Biochemist: Two sequences to start, both numbered straight along each chain as shown, with no antibody scheme. The target is a Txe/YoeB family addiction module toxin from Porphyromonas: MSYKILFTKRADREYKDLQRSGMKSVVAKATRLLLEMKDTPRKGGGKPEILRHYLGKEVWSRRLDKKNRMVYEIRDGEIIVLVLSVTGHYDDK
The starting binder is an antibody Fv, its heavy chain marked H: and its light chain L:. VH: QVQLQQSGAELSKPGASVKMSCKASGYTFTDFIMHWIKQRPGQGLEWIGYIQPYPGYTEYNQNFKDKATLTADKSSSTAYMELSSLTSEDSAVYYCARSARGFNYWGQGTTLTVSS VL: DIQLTQSPSSLAVSAGDNVTMSCKSSQSVLDEDVEINFLAWYQQKPGQSPKLLIYWASNRYSGVPDRFTGSGSGTDFTLTISRVQVEDLAIYYCHQGVNGHTFGGGTKLEIK

The two are predicted to dock like this:
């Protein structure tokens, strides 16, 4: 099963800012994790962890490095992974 | 090949309950949401609700919250719908359908007749 | 609650004709977070279960002939069938999945 990876406007901006930052290892890891999530959104690199405070939504995080995380929602009803944040904190946590 | 095989036709009396089944094969049952849809003779389609087979989370159309109960058995890859307090308005064909991008696989339907 | 109104309720055409049918929603079916219209089209032939034709307003499901075209956004959607064939005799339903799930009342297509 292959999920479509989509970004909120906020997450899209954060990912582009990360790409411009020159932090090549963090960008490489983010890209690798995005590819994994197409097939295994709940397993793989970055120590996937479910975030329980999102009632009615299935939200996970994966680590990019010591300070940065990717936060994303899984929507099995439409086979979508929606990236909510790339820099590791979503103010609603 | 994905298949949804529904249980056979049901004849019931008013006031009774009925439980029908939808057996999934050809895919990982717990990876997809299962929906249930009602179609009365000569009429359109009405969404009843869905179940996530694991962990069993459900959502219902408000019109069916007191009528339908959805369950799933992971070990048999089978979803169930129980209809309670049957009336003639419950006579219909009931479908299960797997959710993906749209409802991409449908069962063959279970016909329920509630005799007067 | 999002209501879907389909028109016409029925139509009869000759094989080879092009047909267009409408689905209008009482509220937008565009999910702004993902920028997707969660609107689908189904074909139900006599005595059969519905079959998915179009998802996300304009994407053809696998195996659906390219003479079926979905278009529209927000609240106004169209299914077009070019060069209608005898086997296209069916009722066509639209469906929204942005807030709960709702089906339109259907458009019955008959072939003369």
């Amino acid at each position: 099963m292959s999920y479509k990876i989509l970004f909120t406007k906020r997450a899209d901006r954060e990912y582009k800012d990360l790409q411009r930052s020159g932090m090549k290892s963090v960008v490489a890891k983010a890209t690798r994790l995005l590819l994994e999530m197409k097939d295994t959104p709940r397993k793989g690199g970055g120590k996937p962890e479910i975030l329980r405070h999102y009632l009615g939504k299935e939200v996970w995080s994966r680590r990019l490095d010591k300070k940065n995380r990717m936060v994303y929602e899984i929507r099995d009803g439409e086979i979508i992974v929606l990236v909510l944040s790339v820099t590791g904190h979503y103010d609603d946590k | 090949q994905v298949q949804l095989q529904q249980s056979g036709a049901e004849l019931s009396k008013p006031g009774a309950s009925v439980k029908m089944s939808c057996k999934a094969s050809g895919y990982t049952f717990t990876d997809f949401i299962m929906h249930w849809i009602k179609q009365r003779p000569g009429q359109g389609l009405e969404w009843i609700g869905y179940i996530q087979p694991y962990p069993g989370y459900t959502e219902y159309n408000q019109n069916f919250k007191d009528k339908a109960t959805l369950t799933a058995d992971k070990s048999s890859s089978t979803a169930y719908m129980e209809l309670s307090s049957l009336t003639s308005e419950d006579s219909a064909v009931y479908y299960c359908a797997r959710s993906a991008r749209g409802f991409n696989y449908w069962g063959q339907g279970t016909t329920l007749t509630v005799s007067s | 609650d999002i209501q879907l109104t389909q028109s016409p309720s029925s139509l009869a055409v000759s094989a080879g004709d092009n047909v267009t049918m409408s689905c209008k929603s009482s509220q937008s079916v565009l999910d702004e977070d993902v920028e997707i219209n969660f609107l689908a089209w189904y074909q139900q032939k006599p005595g059969q279960s519905p079959k998915l034709l179009i998802y996300w307003a304009s994407n053809r499901y696998s195996g659906v002939p390219d003479r079926f075209t979905g278009s529209g956004s927000g609240t106004d959607f169209t299914l077009t069938i070019s060069r209608v064939q005898v086997e296209d005799l069916a009722i066509y339903y639209c469906h929204q999945g942005v807030n709960g799930h709702t089906f339109g009342g259907g458009t019955k297509l008959e072939i003369k």
Where on the toxin does this binder sit?

Structural biologist: On a patch of neighboring strands and loops. The strands supply Lys4, Leu6, Glu58, Trp60, Arg75, Ile79, Ile80 and Leu82; the loops supply Met1, Ser2, Tyr3, Arg42, Asp76, Gly77 and Glu78. So it mixes greasy side chains with both charges. The structures here are computed models, and whether a mutation helps, hurts or does nothing is also a computed judgment, not a measurement. The starting binder has no pose the modelling trusts, so its own contacts can't be described.

Biochemist: The first candidate is L:V34I, in CDR-L1. With no trusted pose, we can't say what L:Val34 touches. I need a binder at least as good as the current lead, which is the starting design. Does this clear the bar?

Structural biologist: No, it is predicted to fall short, so the starting design stays the lead. The variant has no trusted pose either, so no contacts explain the result. All that is certain is that isoleucine is slightly larger than valine.

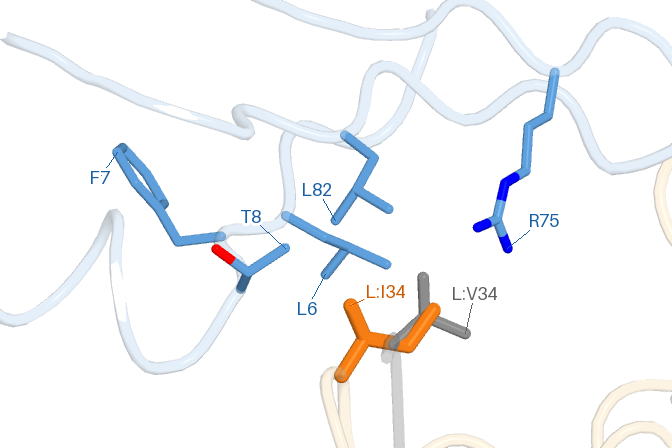
L:V34I in close-up, old side chain gray and new one orange, with the target's Leu6, Phe7, Thr8, Arg75 and Leu82 in blue. The close-ups each come from a single predicted structure, whose polar contacts are dashed; some don't hold up in repeat predictions, and the text doesn't count them.

Biochemist: Next is H:I33Q in CDR-H1, swapping a greasy side chain for a polar one. H:Ile33 has no reliable contacts to report. How does binding shift, if at all?

Structural biologist: Upward, by prediction, and H:Gln33 joins the lead. The model now places it lightly against the target's Gly77. Glutamine's polarity may suit this loop better than isoleucine's grease, though so slight a contact explains little by itself.

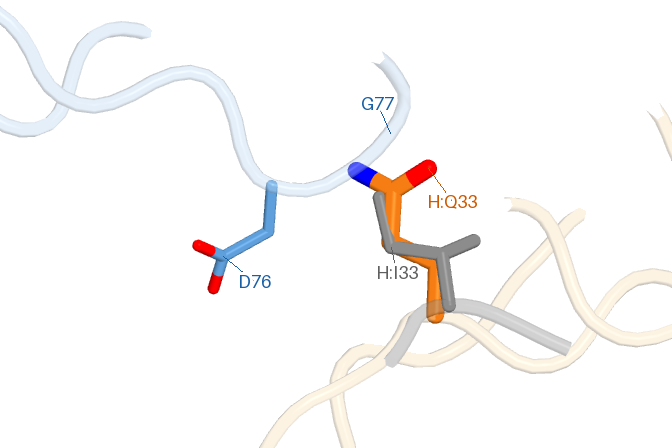
H:I33Q in close-up, with the target's Asp76 and Gly77.

Biochemist: The next candidate pairs two CDR-L1 mutations, L:D31N + L:F38I. In the current lead, L:Asp31 forms a salt bridge with the target's Arg75, and L:Phe38 packs against Glu78 and Ile80. Does the pair gain or lose affinity?

Structural biologist: It loses affinity in the predictions, and by a wide margin, so neither mutation is kept. The trusted pose disappears. Asparagine has no charge to offer Arg75, and isoleucine has no aromatic ring; either change could be responsible, and the pair can't separate them.

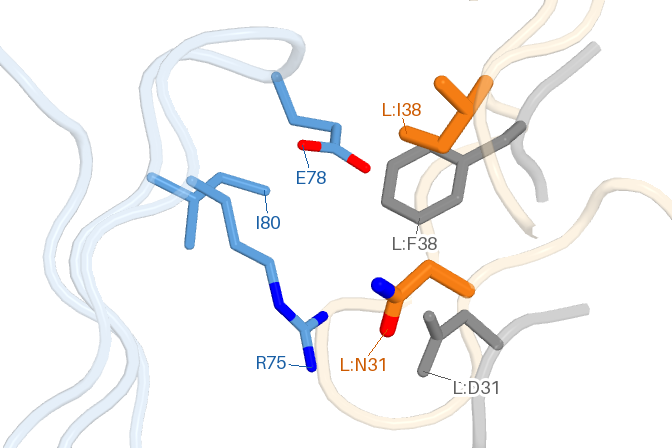
L:D31N and L:F38I in close-up, with the target's Arg75, Glu78 and Ile80.

Biochemist: Staying in CDR-L1, take L:D33N + L:I36V. L:Asp33 lightly touches the target's Phe7, Thr8, Arg75 and Leu82, while L:Ile36 grazes Leu6 and Ile80. Does the pair help or harm binding?

Structural biologist: It harms it, and badly, according to the modelling. The lead is unchanged. No reliable contacts survive. Asparagine gives up a negative charge near Arg75, and valine is a little smaller than isoleucine; the loss may come from either or both.

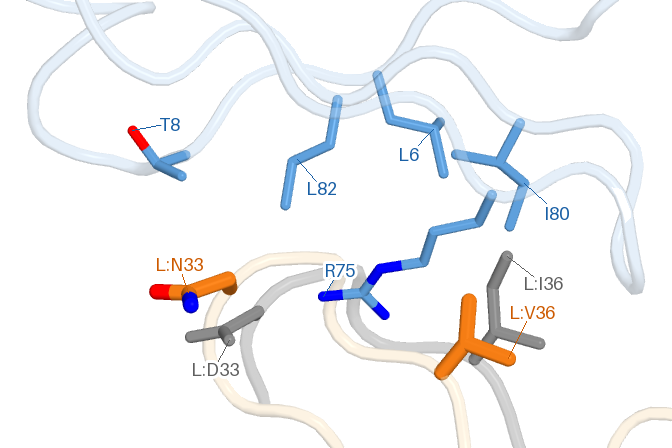
L:D33N and L:I36V in close-up, with the target's Leu6, Thr8, Arg75, Ile80 and Leu82.

Biochemist: Over to CDR-H3 for H:S99R. The side chain of H:Ser99 hydrogen-bonds to the backbone of the target's Gly77. Would arginine make a stronger or a weaker candidate?

Structural biologist: Stronger, it seems from the predictions, and H:Arg99 enters the lead. It packs against Gly77 and forms a salt bridge with the target's Glu78. The likely reason is simple: a long, positive side chain can meet a negative one that serine has no charge to attract.

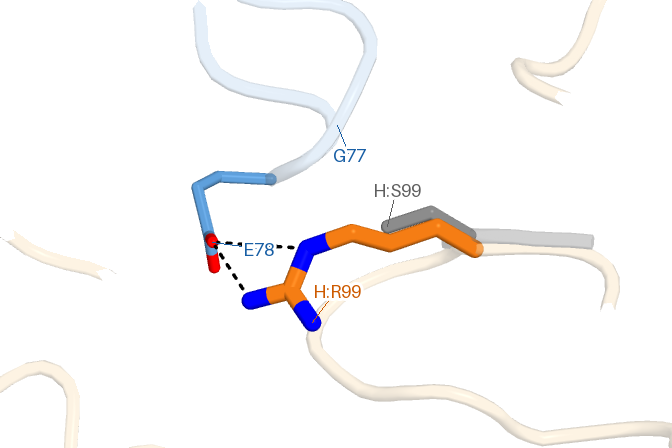
H:S99R in close-up, with the target's Gly77 and Glu78.

Biochemist: Now H:R99G + L:F38Y, one mutation in each chain. H:Arg99 makes the contacts you just described, and L:Phe38 packs on the target's Glu78. Gain, loss or no change?

Structural biologist: A large predicted loss, so both original residues stay. The model no longer finds a trustworthy pose. Glycine has no side chain to pair with Glu78, which probably hurts. Tyrosine keeps the ring but adds a polar hydroxyl, and its share of the damage is unknown.

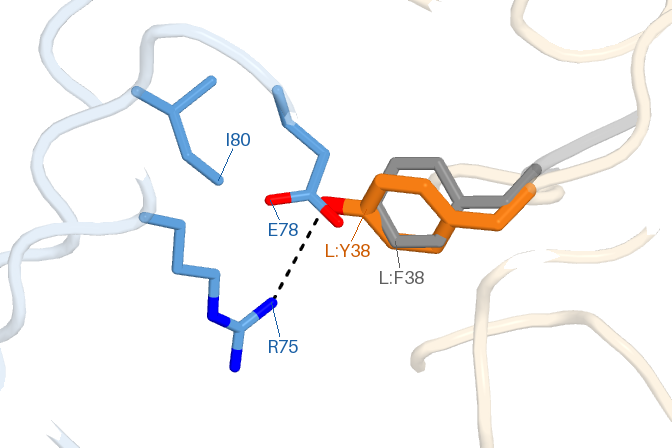
L:F38Y in close-up, with the target's Arg75, Glu78 and Ile80.

Biochemist: The next candidate is H:D31Y + H:R101N. H:Asp31, in CDR-H1, has no steady contact. H:Arg101, in CDR-H3, is busy: its backbone bonds to the backbone of the target's Gly77, its side chain hydrogen-bonds to the backbone of Glu78 and Ile79, and it packs on Glu78. Is this at least as good as the lead?

Structural biologist: No, it is predicted to fall far short, and the lead stands. The pose is lost. Asparagine is shorter than arginine and uncharged, so it may not replace those contacts. Still, H:D31Y came along too, and its effect can't be split off.

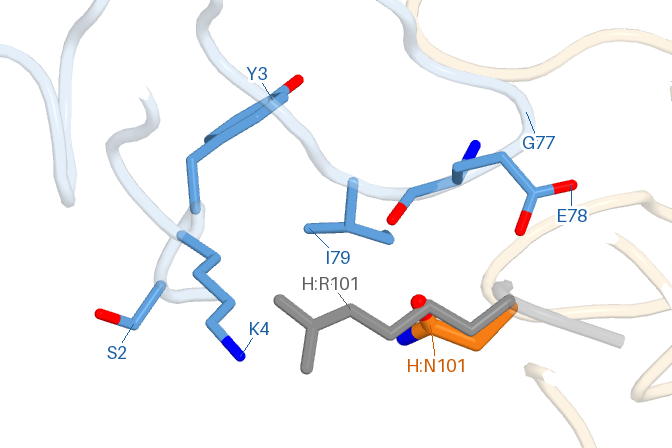
H:R101N in close-up, with the target's Ser2, Tyr3, Lys4, Gly77, Glu78 and Ile79.

Biochemist: H:Asp31 comes up again in H:D31K + L:W56Y. It still has no steady contact. L:Trp56, in CDR-L2, packs on the target's Lys4 and Ile80 and hydrogen-bonds to Glu78. How does binding shift?

Structural biologist: Downward in the predictions, so the lead keeps both old residues. H:Lys31 only skims the target's Tyr3, Asp39 and Asp76. L:Tyr56 keeps the bond to Glu78 but not the packing on Lys4 and Ile80, plausibly because its ring is smaller than tryptophan's. Elsewhere, H:Gln33 and H:Gln52 gain packing on Asp76, while H:Arg101 loses its bond to the backbone of Ile79.

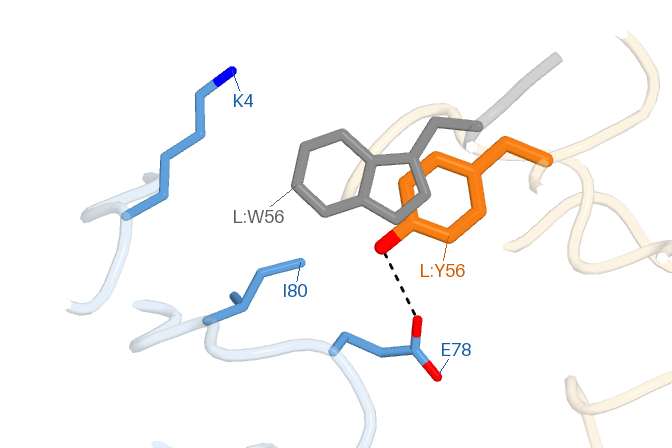
L:W56Y in close-up, with the target's Lys4, Glu78 and Ile80.

Biochemist: Back in CDR-L1, consider L:D33N + L:F38L. L:Asp33 lightly touches the target's Phe7, Thr8, Arg75 and Leu82; L:Phe38 packs on Glu78. Does the pair gain or lose affinity?

Structural biologist: It loses affinity, by prediction, and isn't carried forward. L:Asn33 keeps only light touches on Arg75 and Leu82, and L:Leu38 still packs on Glu78. Losing a negative charge near Arg75 is a reasonable suspect, but the leucine may contribute.

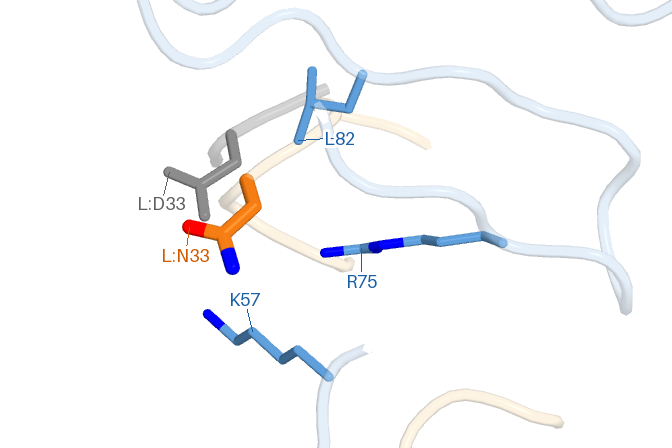
L:D33N in close-up, with the target's Lys57, Arg75 and Leu82.

Biochemist: Now H:R101L alone. H:Arg101 still bonds backbone to backbone with the target's Gly77, reaches the backbone of Glu78 and Ile79 with its side chain, and packs on Glu78. Does leucine help or harm?

Structural biologist: It harms, severely, in the modelling, and arginine stays. The trusted pose vanishes. With only one mutation here, the predicted drop belongs to this position. Leucine's side chain can't hydrogen-bond and carries no charge, which probably explains much of it.

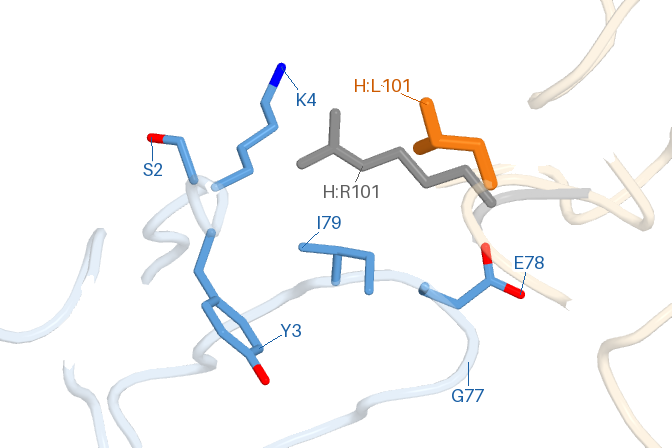
H:R101L in close-up, laid onto the earlier design's pose, with the target's Ser2, Tyr3, Lys4, Gly77, Glu78 and Ile79.

Biochemist: The next candidate is H:G56D + L:G97S, in CDR-H2 and CDR-L3. Neither glycine has a steady contact with the target. Is the pair a stronger or a weaker candidate?

Structural biologist: Stronger, the predictions suggest, and both mutations join the lead. L:Ser97 now hydrogen-bonds to the target's Glu78, which fits a small polar side chain beside a charged one. H:Asp56 still touches nothing steadily. H:Gln33 and H:Gln52 also pack on Asp76, and H:Gln52 bonds to Glu58. The gain belongs to the pair, not to either mutation alone.

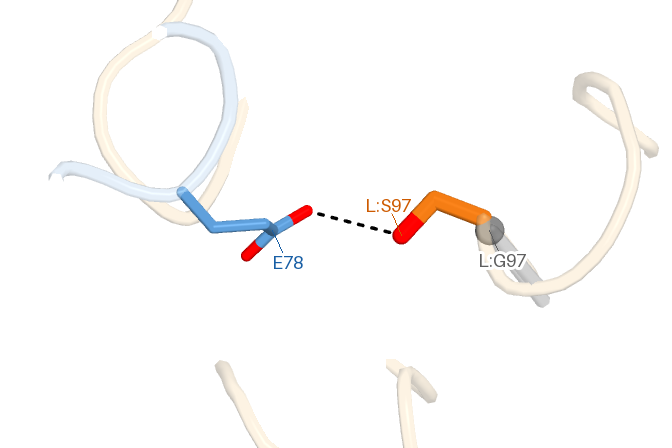
L:G97S in close-up, with the target's Glu78.

Biochemist: Also in CDR-H2 is H:Y57K. H:Tyr57 packs on the target's Glu58. Gain, loss or no change?

Structural biologist: No real change is predicted, so the lead keeps tyrosine. H:Lys57 barely brushes the target's Gly56, and H:Pro55 stops packing on Ile50. Those lost contacts make no clear difference to the prediction, so the tyrosine's packing may matter little here.

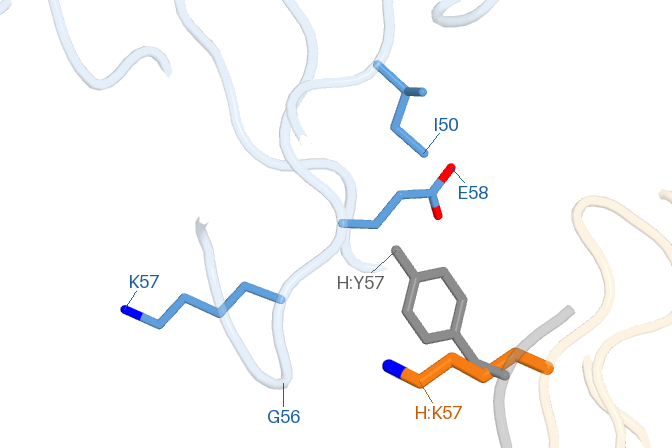
H:Y57K in close-up, with the target's Ile50, Gly56, Lys57 and Glu58.

Biochemist: What about H:R101K + L:S97T? In the current lead, the side chain of H:Arg101 bonds to the backbone of the target's Ser2, Glu78 and Ile79. The residue also packs on Glu78 and Ile79 and keeps its backbone pairing with Gly77. L:Ser97 bonds to Glu78. Does this clear the bar?

Structural biologist: No, it is predicted to fall short, and the lead is unchanged. H:Lys101 keeps the backbone pairing and the packing but loses all three side-chain bonds. So positive charge alone may not replace arginine, whose larger polar head can form more hydrogen bonds. L:Thr97 keeps its bond to Glu78. H:Gln33 also loses its packing on Asp76, and H:Arg99 its bond to the backbone of Gly77. The two mutations can't be judged separately.

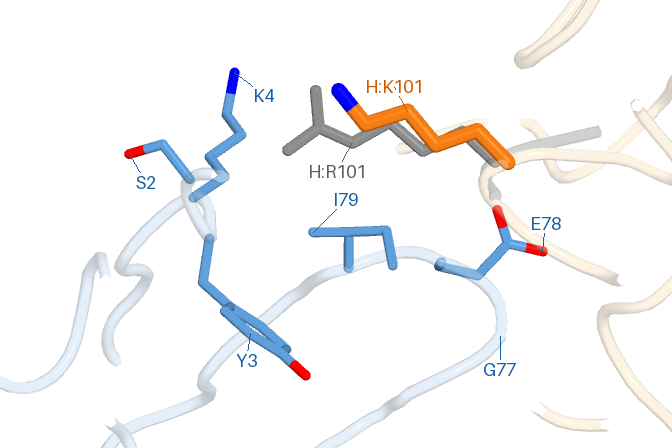
H:R101K in close-up, with the target's Ser2, Tyr3, Lys4, Gly77, Glu78 and Ile79.

Biochemist: Return to CDR-H2 for H:Q52R + H:P55D. H:Gln52 hydrogen-bonds to the target's Glu58 and packs on Asp76; H:Pro55 packs on Arg42, Ile50 and Glu58. How does binding shift?

Structural biologist: Upward, by prediction, and both mutations enter the lead. H:Arg52 forms a salt bridge with Glu58, opposite charges that probably outweigh its awkward closeness to the target's Arg42. H:Asp55 has no steady contact, so the proline's packing is gone. H:Gln33 now hydrogen-bonds to Asp76 and packs on Gly77. Again, the credit is shared.

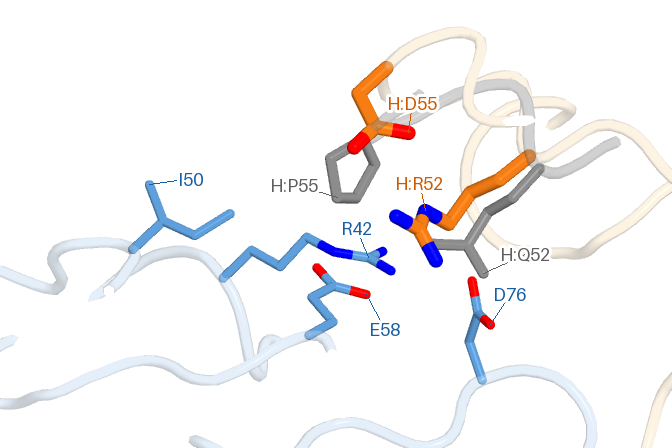
H:Q52R and H:P55D in close-up, with the target's Arg42, Ile50, Glu58 and Asp76.

Biochemist: Both positions in H:R52Y + H:R101K are familiar. H:Arg52 holds the salt bridge to the target's Glu58, near Arg42. H:Arg101 holds its bonds to the backbone of Ser2, Gly77, Glu78 and Ile79, and packs on the last two. Does the pair gain or lose affinity?

Structural biologist: It loses a great deal of affinity in the predictions, so both arginines stay. No trusted pose remains. Tyrosine has no positive charge for Glu58, and lysine again stands in for H:Arg101. Both may hurt, in proportions we can't tell.

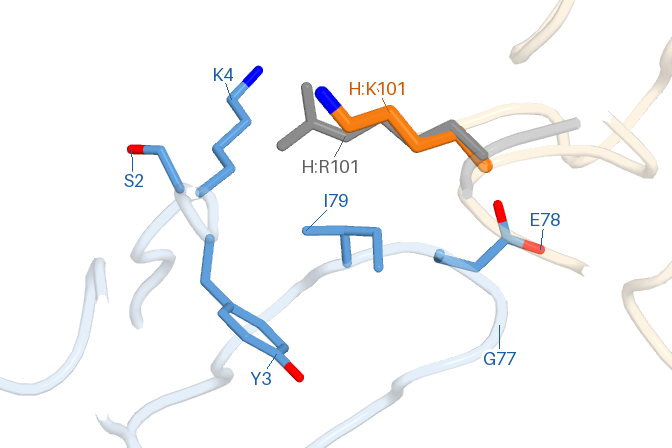
H:R101K in close-up, with the target's Ser2, Tyr3, Lys4, Gly77, Glu78 and Ile79.

Biochemist: Back to L:Val34 with L:V34F. In the current lead, this valine packs on the target's Leu6 and Leu82. Does phenylalanine help or harm?

Structural biologist: It harms, strongly, by prediction, so valine stays. L:Phe34 packs on Arg75, Ile80 and Leu82 but no longer on Leu6. H:Arg99 also loses its bond to the backbone of Gly77. The ring is probably too bulky for a spot that holds valine.

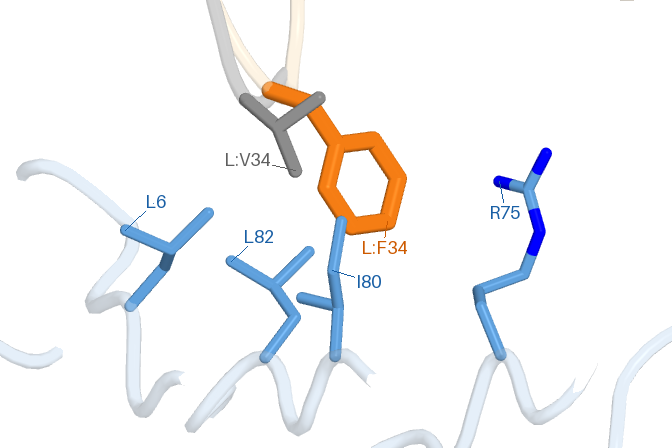
L:V34F in close-up, with the target's Leu6, Arg75, Ile80 and Leu82.

Biochemist: Then L:V34I + L:W56Y. L:Val34 packs on the target's Leu6 and Leu82; L:Trp56 packs on Lys4 and Ile80 and bonds to Glu78. Stronger or weaker?

Structural biologist: Much weaker, it seems from the modelling, and neither is kept. L:Ile34 retains both leucine contacts. L:Tyr56 bonds to Glu78, including its backbone, but loses the packing on Lys4 and Ile80, perhaps for want of tryptophan's larger surface. H:Gln33 loses its bond to Asp76, H:Arg99 its bond to the backbone of Gly77, and L:Phe38 its packing on Ile80. The blame can't be divided.

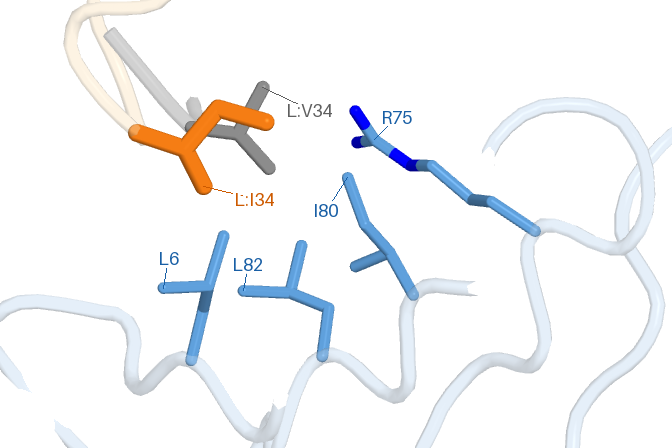
L:V34I in close-up, with the target's Leu6, Arg75, Ile80 and Leu82.

Biochemist: Which design is best overall?

Structural biologist: The current lead, carrying H:I33Q, H:S99R, H:G56D, L:G97S, H:Q52R and H:P55D. It is predicted to be far better than the starting design, with a confidently modelled interface. Its full sequence: VH: QVQLQQSGAELSKPGASVKMSCKASGYTFTDFQMHWIKQRPGQGLEWIGYIRPYDDYTEYNQNFKDKATLTADKSSSTAYMELSSLTSEDSAVYYCARRARGFNYWGQGTTLTVSS VL: DIQLTQSPSSLAVSAGDNVTMSCKSSQSVLDEDVEINFLAWYQQKPGQSPKLLIYWASNRYSGVPDRFTGSGSGTDFTLTISRVQVEDLAIYYCHQSVNGHTFGGGTKLEIK

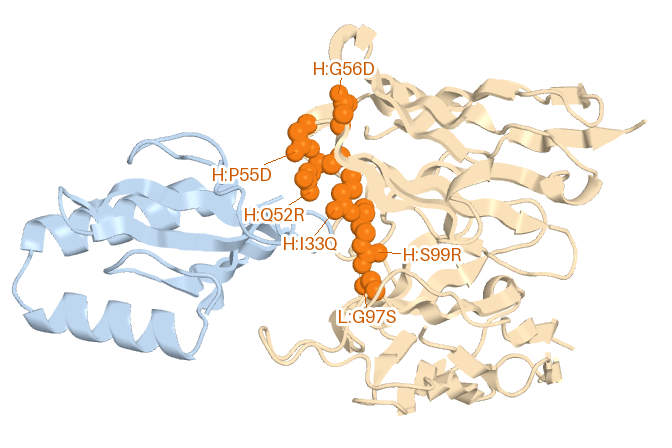
The whole complex, target pale blue and binder pale orange, with the side chains that differ from the start as orange spheres.

Biochemist: So what does this toxin want from a binder?

Structural biologist: The predictions favor arginines on the heavy chain, facing acids and exposed backbone. H:Arg101 looks most demanding: leucine alone is heavily penalized, and asparagine and lysine appear only in losing pairs. H:Arg99 suits Glu78 better than serine does. H:Arg52 suits Glu58, though its gain is shared with H:P55D. At H:33, polar glutamine is favored over isoleucine, near Asp76 and Gly77.

On the light chain, the models favor negative charge facing Arg75, from L:Asp31 and L:Asp33, though the asparagine swaps were tried only in pairs. L:Val34 should stay modest in size against Leu6 and Leu82: isoleucine and phenylalanine each score worse alone. Aromatic L:Phe38 and broad L:Trp56 look worth keeping, with the same caution about pairs. L:Ser97 offers a polar contact to Glu78, and its gain is shared too.

What to avoid, then, is removing charge opposite Arg75 or Glu78, putting grease at H:101, or adding bulk at L:34. H:57 looks more forgiving, since lysine there changes little. All of this is what the models favor; whether any of these designs truly binds is still unknown.